User: What surface does this minibinder cover on its target, a SnoaL-like domain-containing protein from Favolaschia claudopus?

Target sequence: MTIKATLESKQLQNAHAFLALMSVPDFDGVAELLAPNFMLEFFPESLSPPGGKHALNGKETVKFFKRATDDVFEYIVYLPPLYTFQGPDAVVIHVKSEGMTKSQRKYENEYMYTFQFSGEKIVKLGQFVDSKYYAEFFGAGGVAAAGACDSDA

Starting binder: MSLAEELKKKLKELKKLLRILVKKYTEGGDATLEDIYEVIFEYKVVQRERKRARRIEKRRRKR

This is the structural model for those sequences.
Amino acid sequence: MTIKATLESKQLQNAHAFLALMSVPDFDGVAELLAPNFMLEFFPESLSPPGGKHALNGKETVKFFKRATDDVFEYIVYLPPLYTFQGPDAVVIHVKSEGMTKSQRKYENEYMYTFQFSGEKIVKLGQFVDSKYYAEFFGAGGVAAAGACDSDA
Amino acid sequence: MSLAEELKKKLKELKKLLRILVKKYTEGGDATLEDIYEVIFEYKVVQRERKRARRIEKRRRKR
Repeated sequence: MTIKATLESKQLQNAHAFLALMSVPDFDGVAELLAPNFMLEFFPESLSPPGGKHALNGKETVKFFKRATDDVFEYIVYLPPLYTFQGPDAVVIHVKSEGMTKSQRKYENEYMYTFQFSGEKIVKLGQFVDSKYYAEFFGAGGVAAAGACDSDA
Repeated sequence: MSLAEELKKKLKELKKLLRILVKKYTEGGDATLEDIYEVIFEYKVVQRERKRARRIEKRRRKR
């Protein structure tokens, strides 16, 4: 069952802003939306190799996405969400992306983004990707292997 | 100015516009989510056009 909000909360607005700023990209703007104790988690866990890093703090998150746009993607934008859901201090956005890699492959993935909030700031973000698409596109190493370097954290 | 350079300039202006719209949207200004997605759509169209222009110019230089 989906909950359809009649008015946008500040939390919902900031979840939308996160995706819009990622599409630019504007990583300074993204960082401003994150709580000091922010954590990103990657899903599904089955895509992570044993011992691979699947959770990042705020600085690591910005660094990771910046490397993805510097090394892997020529551009990537998030399209208008398919569905949005809002609860107390939480937002879930079902969304698709459209992009192009620097190697000229068209990238069109699908995500469930789960945002958890502390006040108006995002304190936790889950990125759940279409695992079949992601694995076929990037192979075993994922986007991190396509872009070369491991996270510094 | 070449077509690829004109499109690069337009991408920079769309990026600036998108930042402004997001700020207005989150701060209770007169921007809507629809305004944001119209700019995102135009950005990706212009980005594709710039890619095409760069390919054409590259091929012409190699002749």

Advisor: The binder's two helices lie across a helical stretch of the target and the neighboring strand and loops. The middle of this surface is hydrophobic, formed by target A17, A20, L21, V24 and V77, while the rim carries acidic groups such as E8, D26 and E74. All structures and binding outcomes here are predictions, with no affinity measurements behind them.

User: Does the edit K44H improve the binder's affinity?

Advisor: Yes, predicted affinity improves. In helix 2, the lysine rests against target V77 and forms a salt bridge with E98. Histidine stays against V77 and exchanges the bridge for a hydrogen bond to the backbone of target S23, which may suit this spot better. Elsewhere, binder F41 meets target L79, while binder R48 and R54 lose salt bridges. This variant becomes the working design.

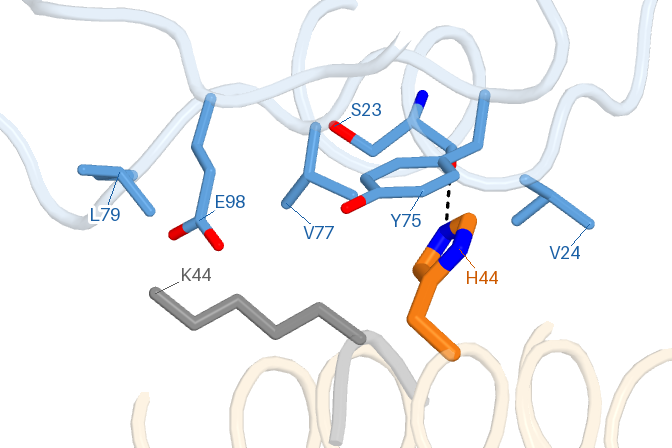
K44H near target S23, V77 and E98, with the old side chain gray, the new one orange and target residues blue. Each close-up shows one of several predicted models, with close polar atoms joined by dashes; the discussion ignores those that don't recur across predictions.

User: Relative to the working design, is H44F tighter or looser?

Advisor: Looser, in the prediction. Phenylalanine lies against target Y75 and V77 but cannot hydrogen-bond to the S23 backbone. Ring packing alone apparently does not replace a polar contact here, so binder H44 stays.

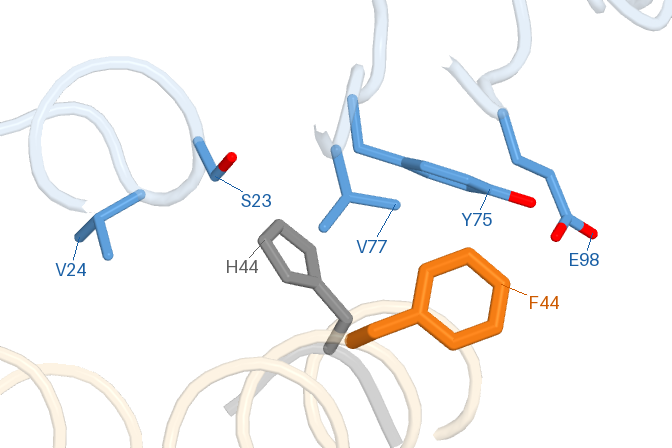
H44F beside target S23, Y75 and V77.

User: Does I36Y damage binding?

Advisor: It does; modelled binding suffers badly. This helix 2 isoleucine only grazes target A20. Tyrosine presses against that alanine, and binder F41 loses contact with target L79. The larger ring may prevent the helix from seating properly, and the edit is dropped.

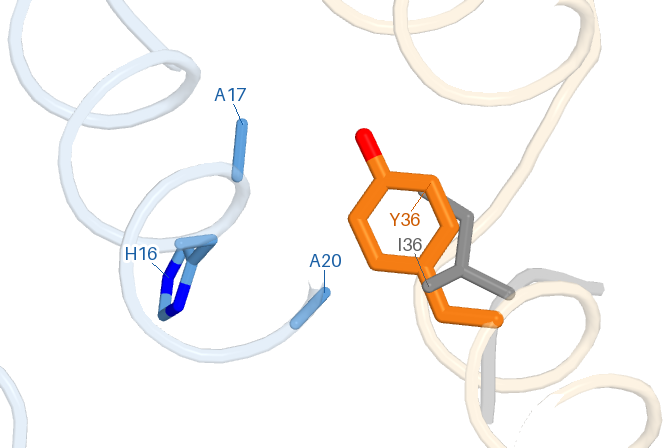
I36Y near target H16, A17 and A20.

User: Does R19L/Q47L raise affinity?

Advisor: No, computed affinity drops sharply. Binder R19, in helix 1, forms salt bridges with target D26 and E32, whereas leucine merely touches V24 and D26. In helix 2, binder position 47 only brushes target Y75 with either side chain. The lost charge pairs are the likelier cause, although this round does not separate the edits. Neither is kept.

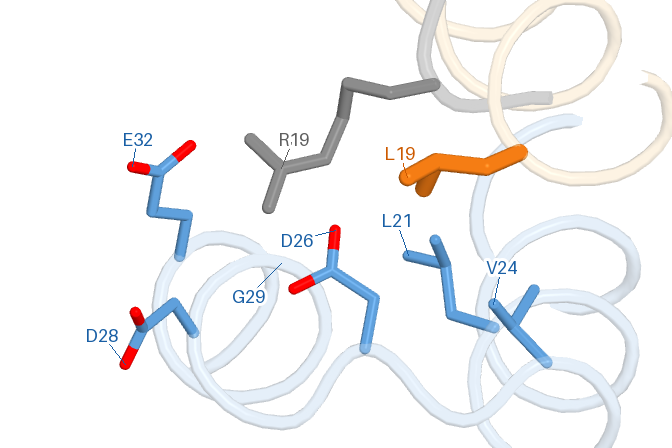
R19L near target V24, D26 and E32.

User: Is I40V/H44K a tighter or a looser binder?

Advisor: Neither; predicted affinity roughly matches the working design, which stays unchanged. In helix 2, the shorter valine keeps target A20 but loses S23. Lysine gives up the hydrogen bond to target S23, regains the E98 salt bridge and lies along Y75 and V77. Some helix 1 packing also disappears, so the contacts do not readily explain the level result.

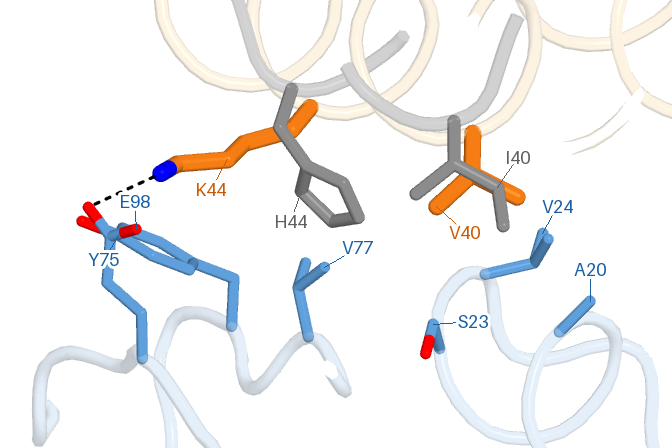
I40V/H44K among target A20, S23, Y75, V77 and E98.

User: Assess whether Y25L/K51E harms binding.

Advisor: It does; binding is expected to weaken. Binder Y25, near the end of helix 1, hydrogen-bonds to target E8 and Q13 and sits against Q13 and H16. Leucine retains only the Q13 packing. In helix 2, the new glutamate puts a negative charge beside target E74, and binder H44 loses its bond to target S23. Either edit could be responsible, and both are discarded.

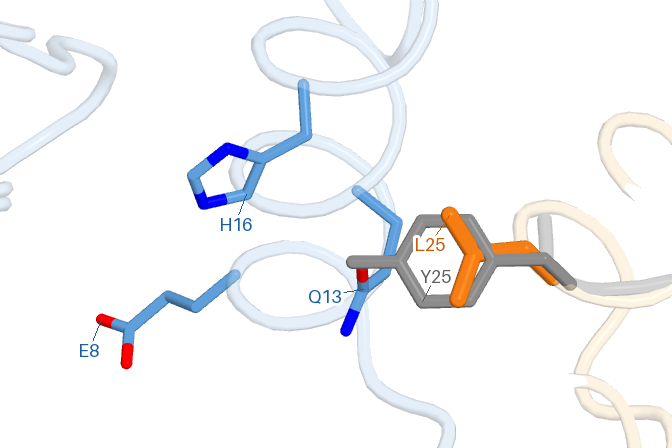
Y25L beside target E8, Q13 and H16.

User: Can you tell me whether Y25S/Y43N improves affinity?

Advisor: No, predicted affinity falls steeply. The pair removes the binder's Y25 ring from beside target Q13 and H16, and its helix 2 Y43 ring from target V24. The variant cannot be placed reliably on the target, so its new contacts are unknown. Small polar side chains plausibly cover too little surface, and the working design keeps both tyrosines.

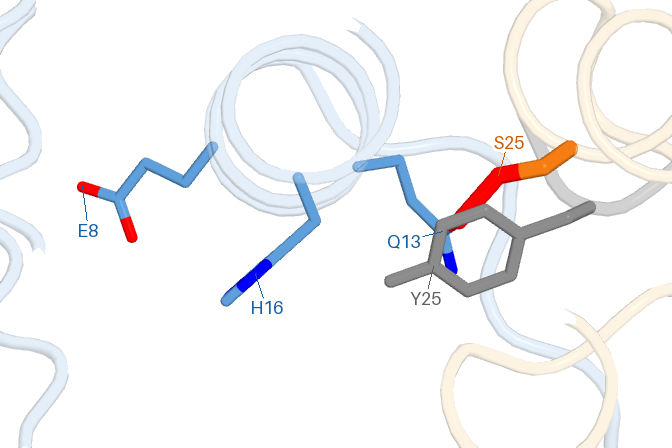
Y25S with target E8, Q13 and H16.

User: Does Y37V come out tighter or looser than the working design?

Advisor: Looser, as modelled. The helix 2 tyrosine spreads across the target loop at L79, P80 and P81, while valine reaches only P80. Aromatic rings often stack well against prolines, and losing that broad contact probably outweighs the packing gained elsewhere. Binder Y37 stays.

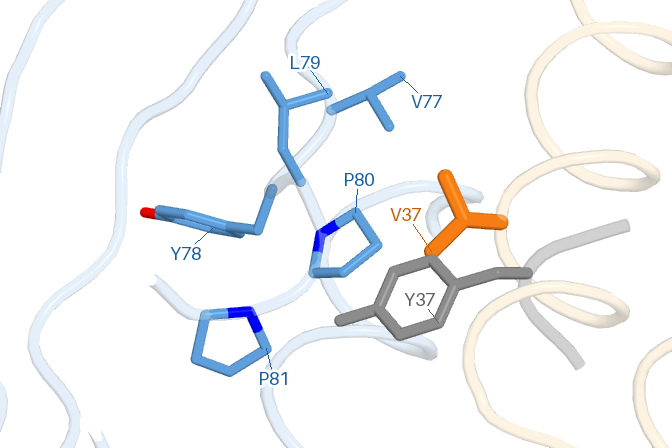
Y37V by target L79, P80 and P81.

User: Is R48Y damaging?

Advisor: It isn't; computed binding is stable. This helix 2 arginine only skims target Y75, and tyrosine finds no lasting partner. The position seems to contribute little, and the edit is not carried forward.

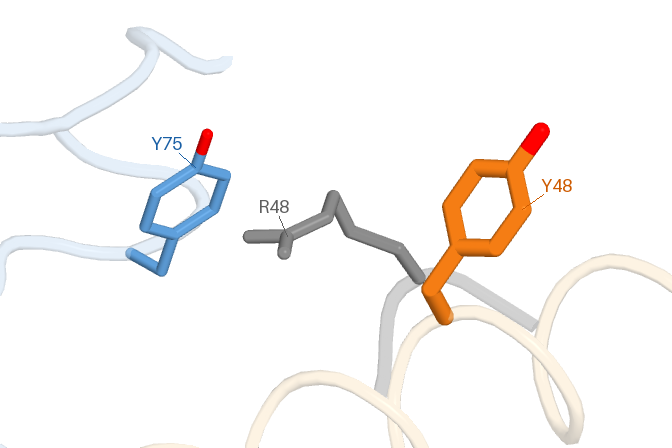
R48Y with target Y75.

User: Does affinity improve with K15T/V22I?

Advisor: No, it is predicted to drop. Both edits are in helix 1. Binder K15 lies along target V24 and D26 and hydrogen-bonds to the P25 backbone; threonine loses the bond and hardly reaches that surface. Binder V22 fits against target A17 and L21, but isoleucine keeps only L21. Shorter reach at one site or extra bulk at the other could explain the loss. Neither edit is kept.

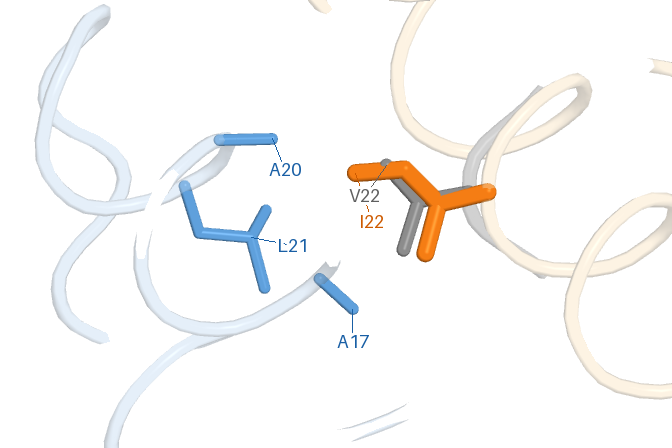
V22I near target A17, A20 and L21.

User: Is Y25F tighter or looser?

Advisor: Much looser, by prediction. Phenylalanine preserves the packing against target Q13 and H16 and the backbone hydrogen bond with Q13. Without the hydroxyl, however, the bond to target E8 is gone, and binder V22 also slips off target A17. Since only the hydroxyl is removed, this round points to its bond with E8 as an anchor. The tyrosine stays.

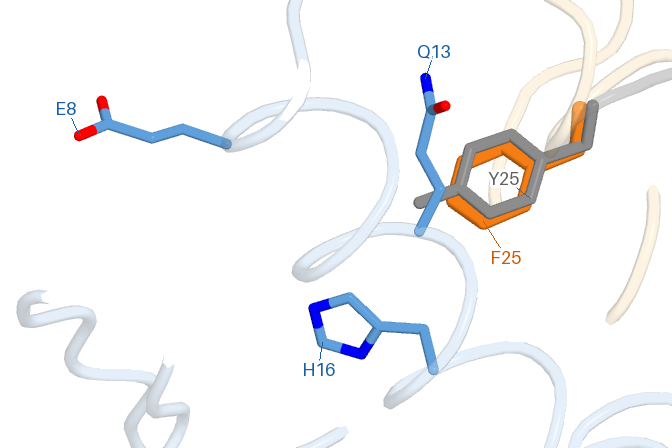
Y25F next to target E8, Q13 and H16.

User: Does Y25H hurt binding?

Advisor: It does; predicted binding suffers greatly, and the edit is dropped. Histidine still touches target Q13 but loses the hydrogen bonds and the H16 contact. A polar ring seems insufficient, probably because histidine lacks the length that carries tyrosine's hydroxyl to target E8.

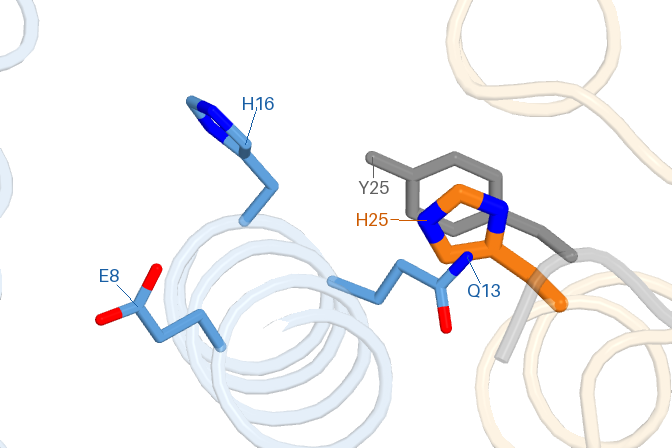
Y25H near target E8, Q13 and H16.

User: Does E27N/Q47M improve affinity?

Advisor: Yes, modelled affinity improves. At the end of helix 1, glutamate scarcely reaches target K10, whereas asparagine hydrogen-bonds to it. In helix 2, methionine settles against target Y75, a ring that suits its flexible, nonpolar side chain and that glutamine only grazes. Binder H44 also reaches that ring, and binder K23 gains a salt bridge with target E32. Either edit or both may supply the gain, and both join K44H in the working design.

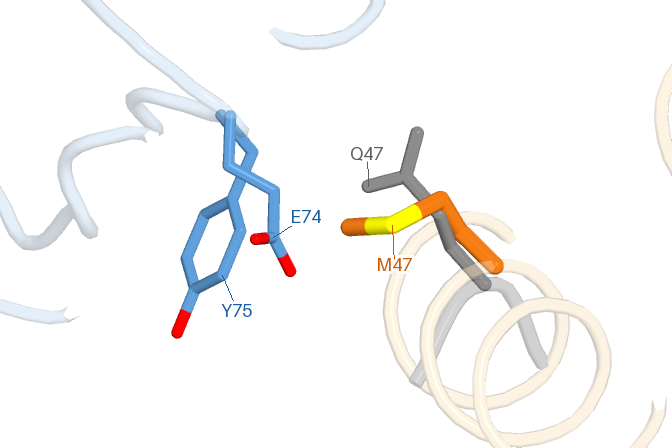
Q47M beside target E74 and Y75.

User: Against this new working design, is R48Q tighter or looser?

Advisor: Neither; expected affinity is about the same. Arginine has only glancing contact with target Y75, as glutamine does with E74 and Y75. Binder Y25 loses its packing against target H16 without evident cost. Binder position 48 again looks tolerant, and it remains arginine.

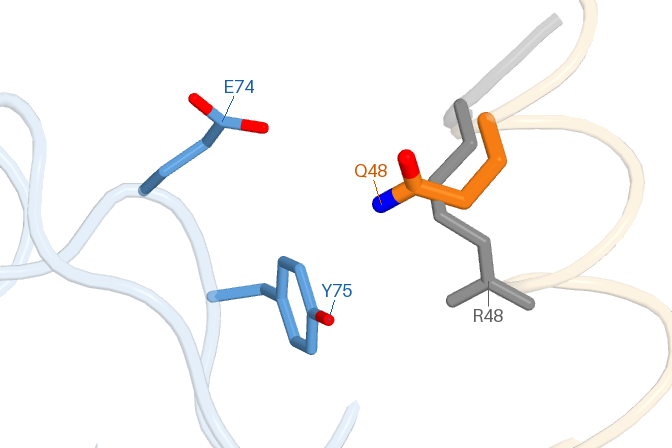
R48Q near target E74 and Y75.

User: Assess whether T26D damages binding.

Advisor: It does; computed binding suffers severely. The helix 1 threonine nestles among target K10, Q13 and N14. Aspartate keeps the backbone hydrogen bond with K10 but loses the packing. The links from binder N27 to target K10 and from binder K23 to target E32 also vanish. A carboxylate, which is costly to strip of water, may fit this close site poorly. Threonine stays.

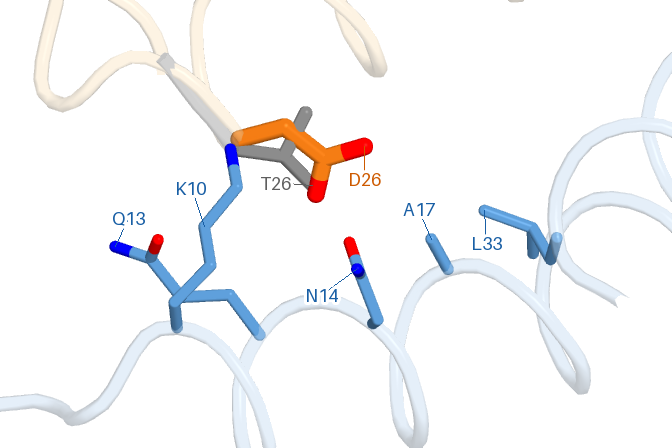
T26D among target K10, Q13 and N14.

User: Does Y37L increase affinity?

Advisor: No, predicted affinity drops. Tyrosine covers target L79 and P80 in the working design, while leucine, like valine earlier, touches only P80. Binder Y25 gains a hydrogen bond to target H16, but packing thins elsewhere. Hydrophobic character alone seems not to replace the ring's reach, so binder Y37 is retained.

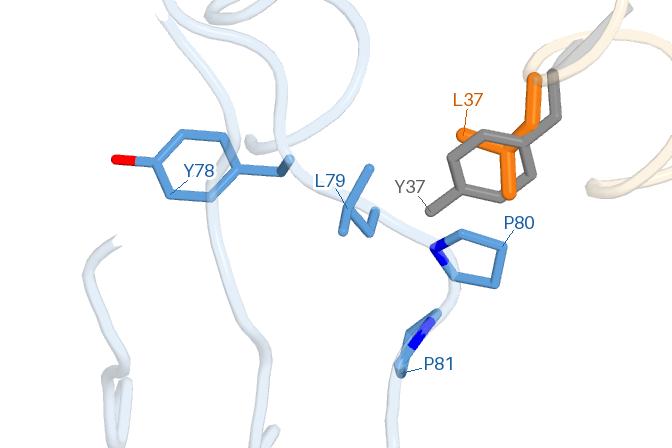
Y37L alongside target L79, P80 and P81.

User: Is the Y43F/H44K variant tighter or looser?

Advisor: Neither; modelled affinity is close to that of the working design. Phenylalanine rests on target V24 as tyrosine does, suggesting that this hydroxyl is dispensable. Lysine keeps target Y75 and V77 and swaps the S23 hydrogen bond for the E98 salt bridge. Histidine beats lysine when compared alone in the first round, so the paired edit or the changed background may mask a difference. Neither edit is adopted.

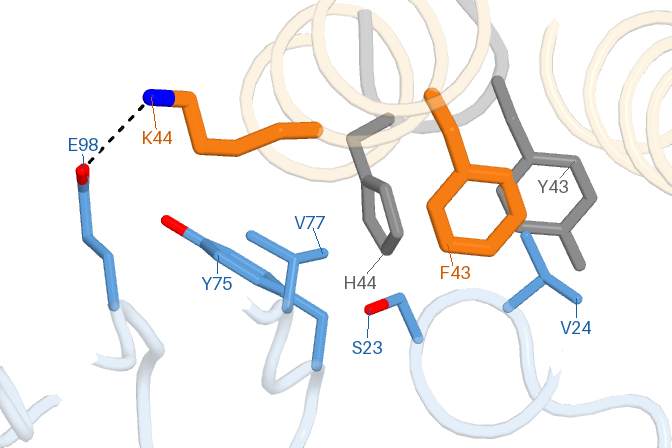
Y43F/H44K near target S23, V24, Y75, V77 and E98.

User: Does R19E/I40K impair binding?

Advisor: It does; binding is predicted to suffer heavily. Glutamate replaces the salt bridges to target D26 and E32 with a like charge beside D26. Lysine abandons isoleucine's packing against target A20 and S23 and hydrogen-bonds to the Y78 backbone instead. Binder K23 also loses its bridge to target E32. Repulsion at the rim and a charge in the hydrophobic middle could both contribute, and neither edit is kept.

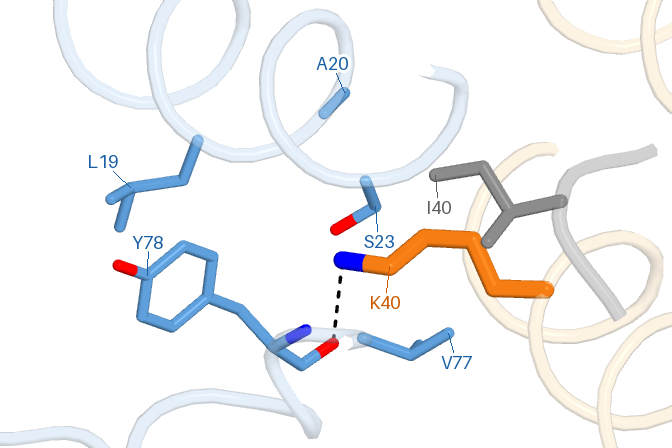
I40K near target A20, S23 and Y78.

User: Which design is best overall?

Advisor: The one carrying E27N/H44/M47 in place of the starting E27, K44 and Q47 is best, that is, the variant E27N/K44H/Q47M. It is predicted to bind far better than the start, with a confidently modelled interface.

Its sequence: MSLAEELKKKLKELKKLLRILVKKYTNGGDATLEDIYEVIFEYHVVMRERKRARRIEKRRRKR

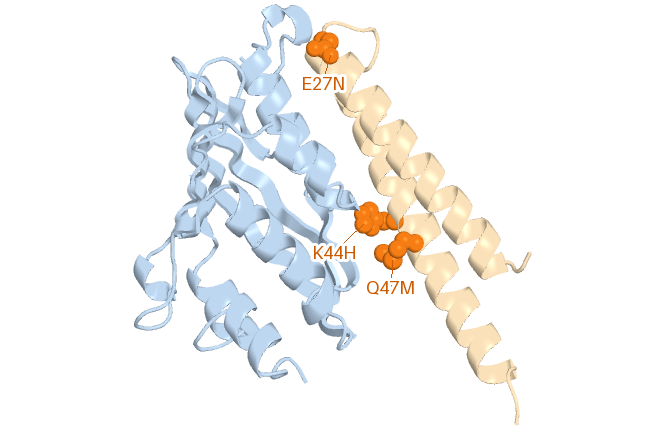
The whole final complex, with the target pale blue, the binder pale orange and the side chains changed by E27N/K44H/Q47M as orange spheres.

User: What does this target want from a binder?

Advisor: On helix 1, the predictions favor tyrosine at 25, with its hydroxyl reaching target E8, and threonine at 26, fitted among target K10, Q13 and N14. Evidence from paired edits also supports long, positive side chains at binder 15 and 19 near target D26, a compact valine at binder 22, and asparagine at binder 27 facing target K10.

On helix 2, they favor tyrosine at 37 over target L79 and P80, and histidine at binder 44 bonded to the target S23 backbone, though lysine holds level in some combinations. Less directly, they support nonpolar side chains at binder 40 and 47, against target A20 and Y75 respectively, and a ring at binder 43 over target V24. Binder 48 tolerates both replacements tried.

The predictions argue against phenylalanine or histidine at binder 25, aspartate at 26, a bulky ring at 36, smaller aliphatic side chains at 37 and phenylalanine at 44. The paired edits also caution against acidic groups facing target D26 or E74, and against a charge in the hydrophobic middle of the interface.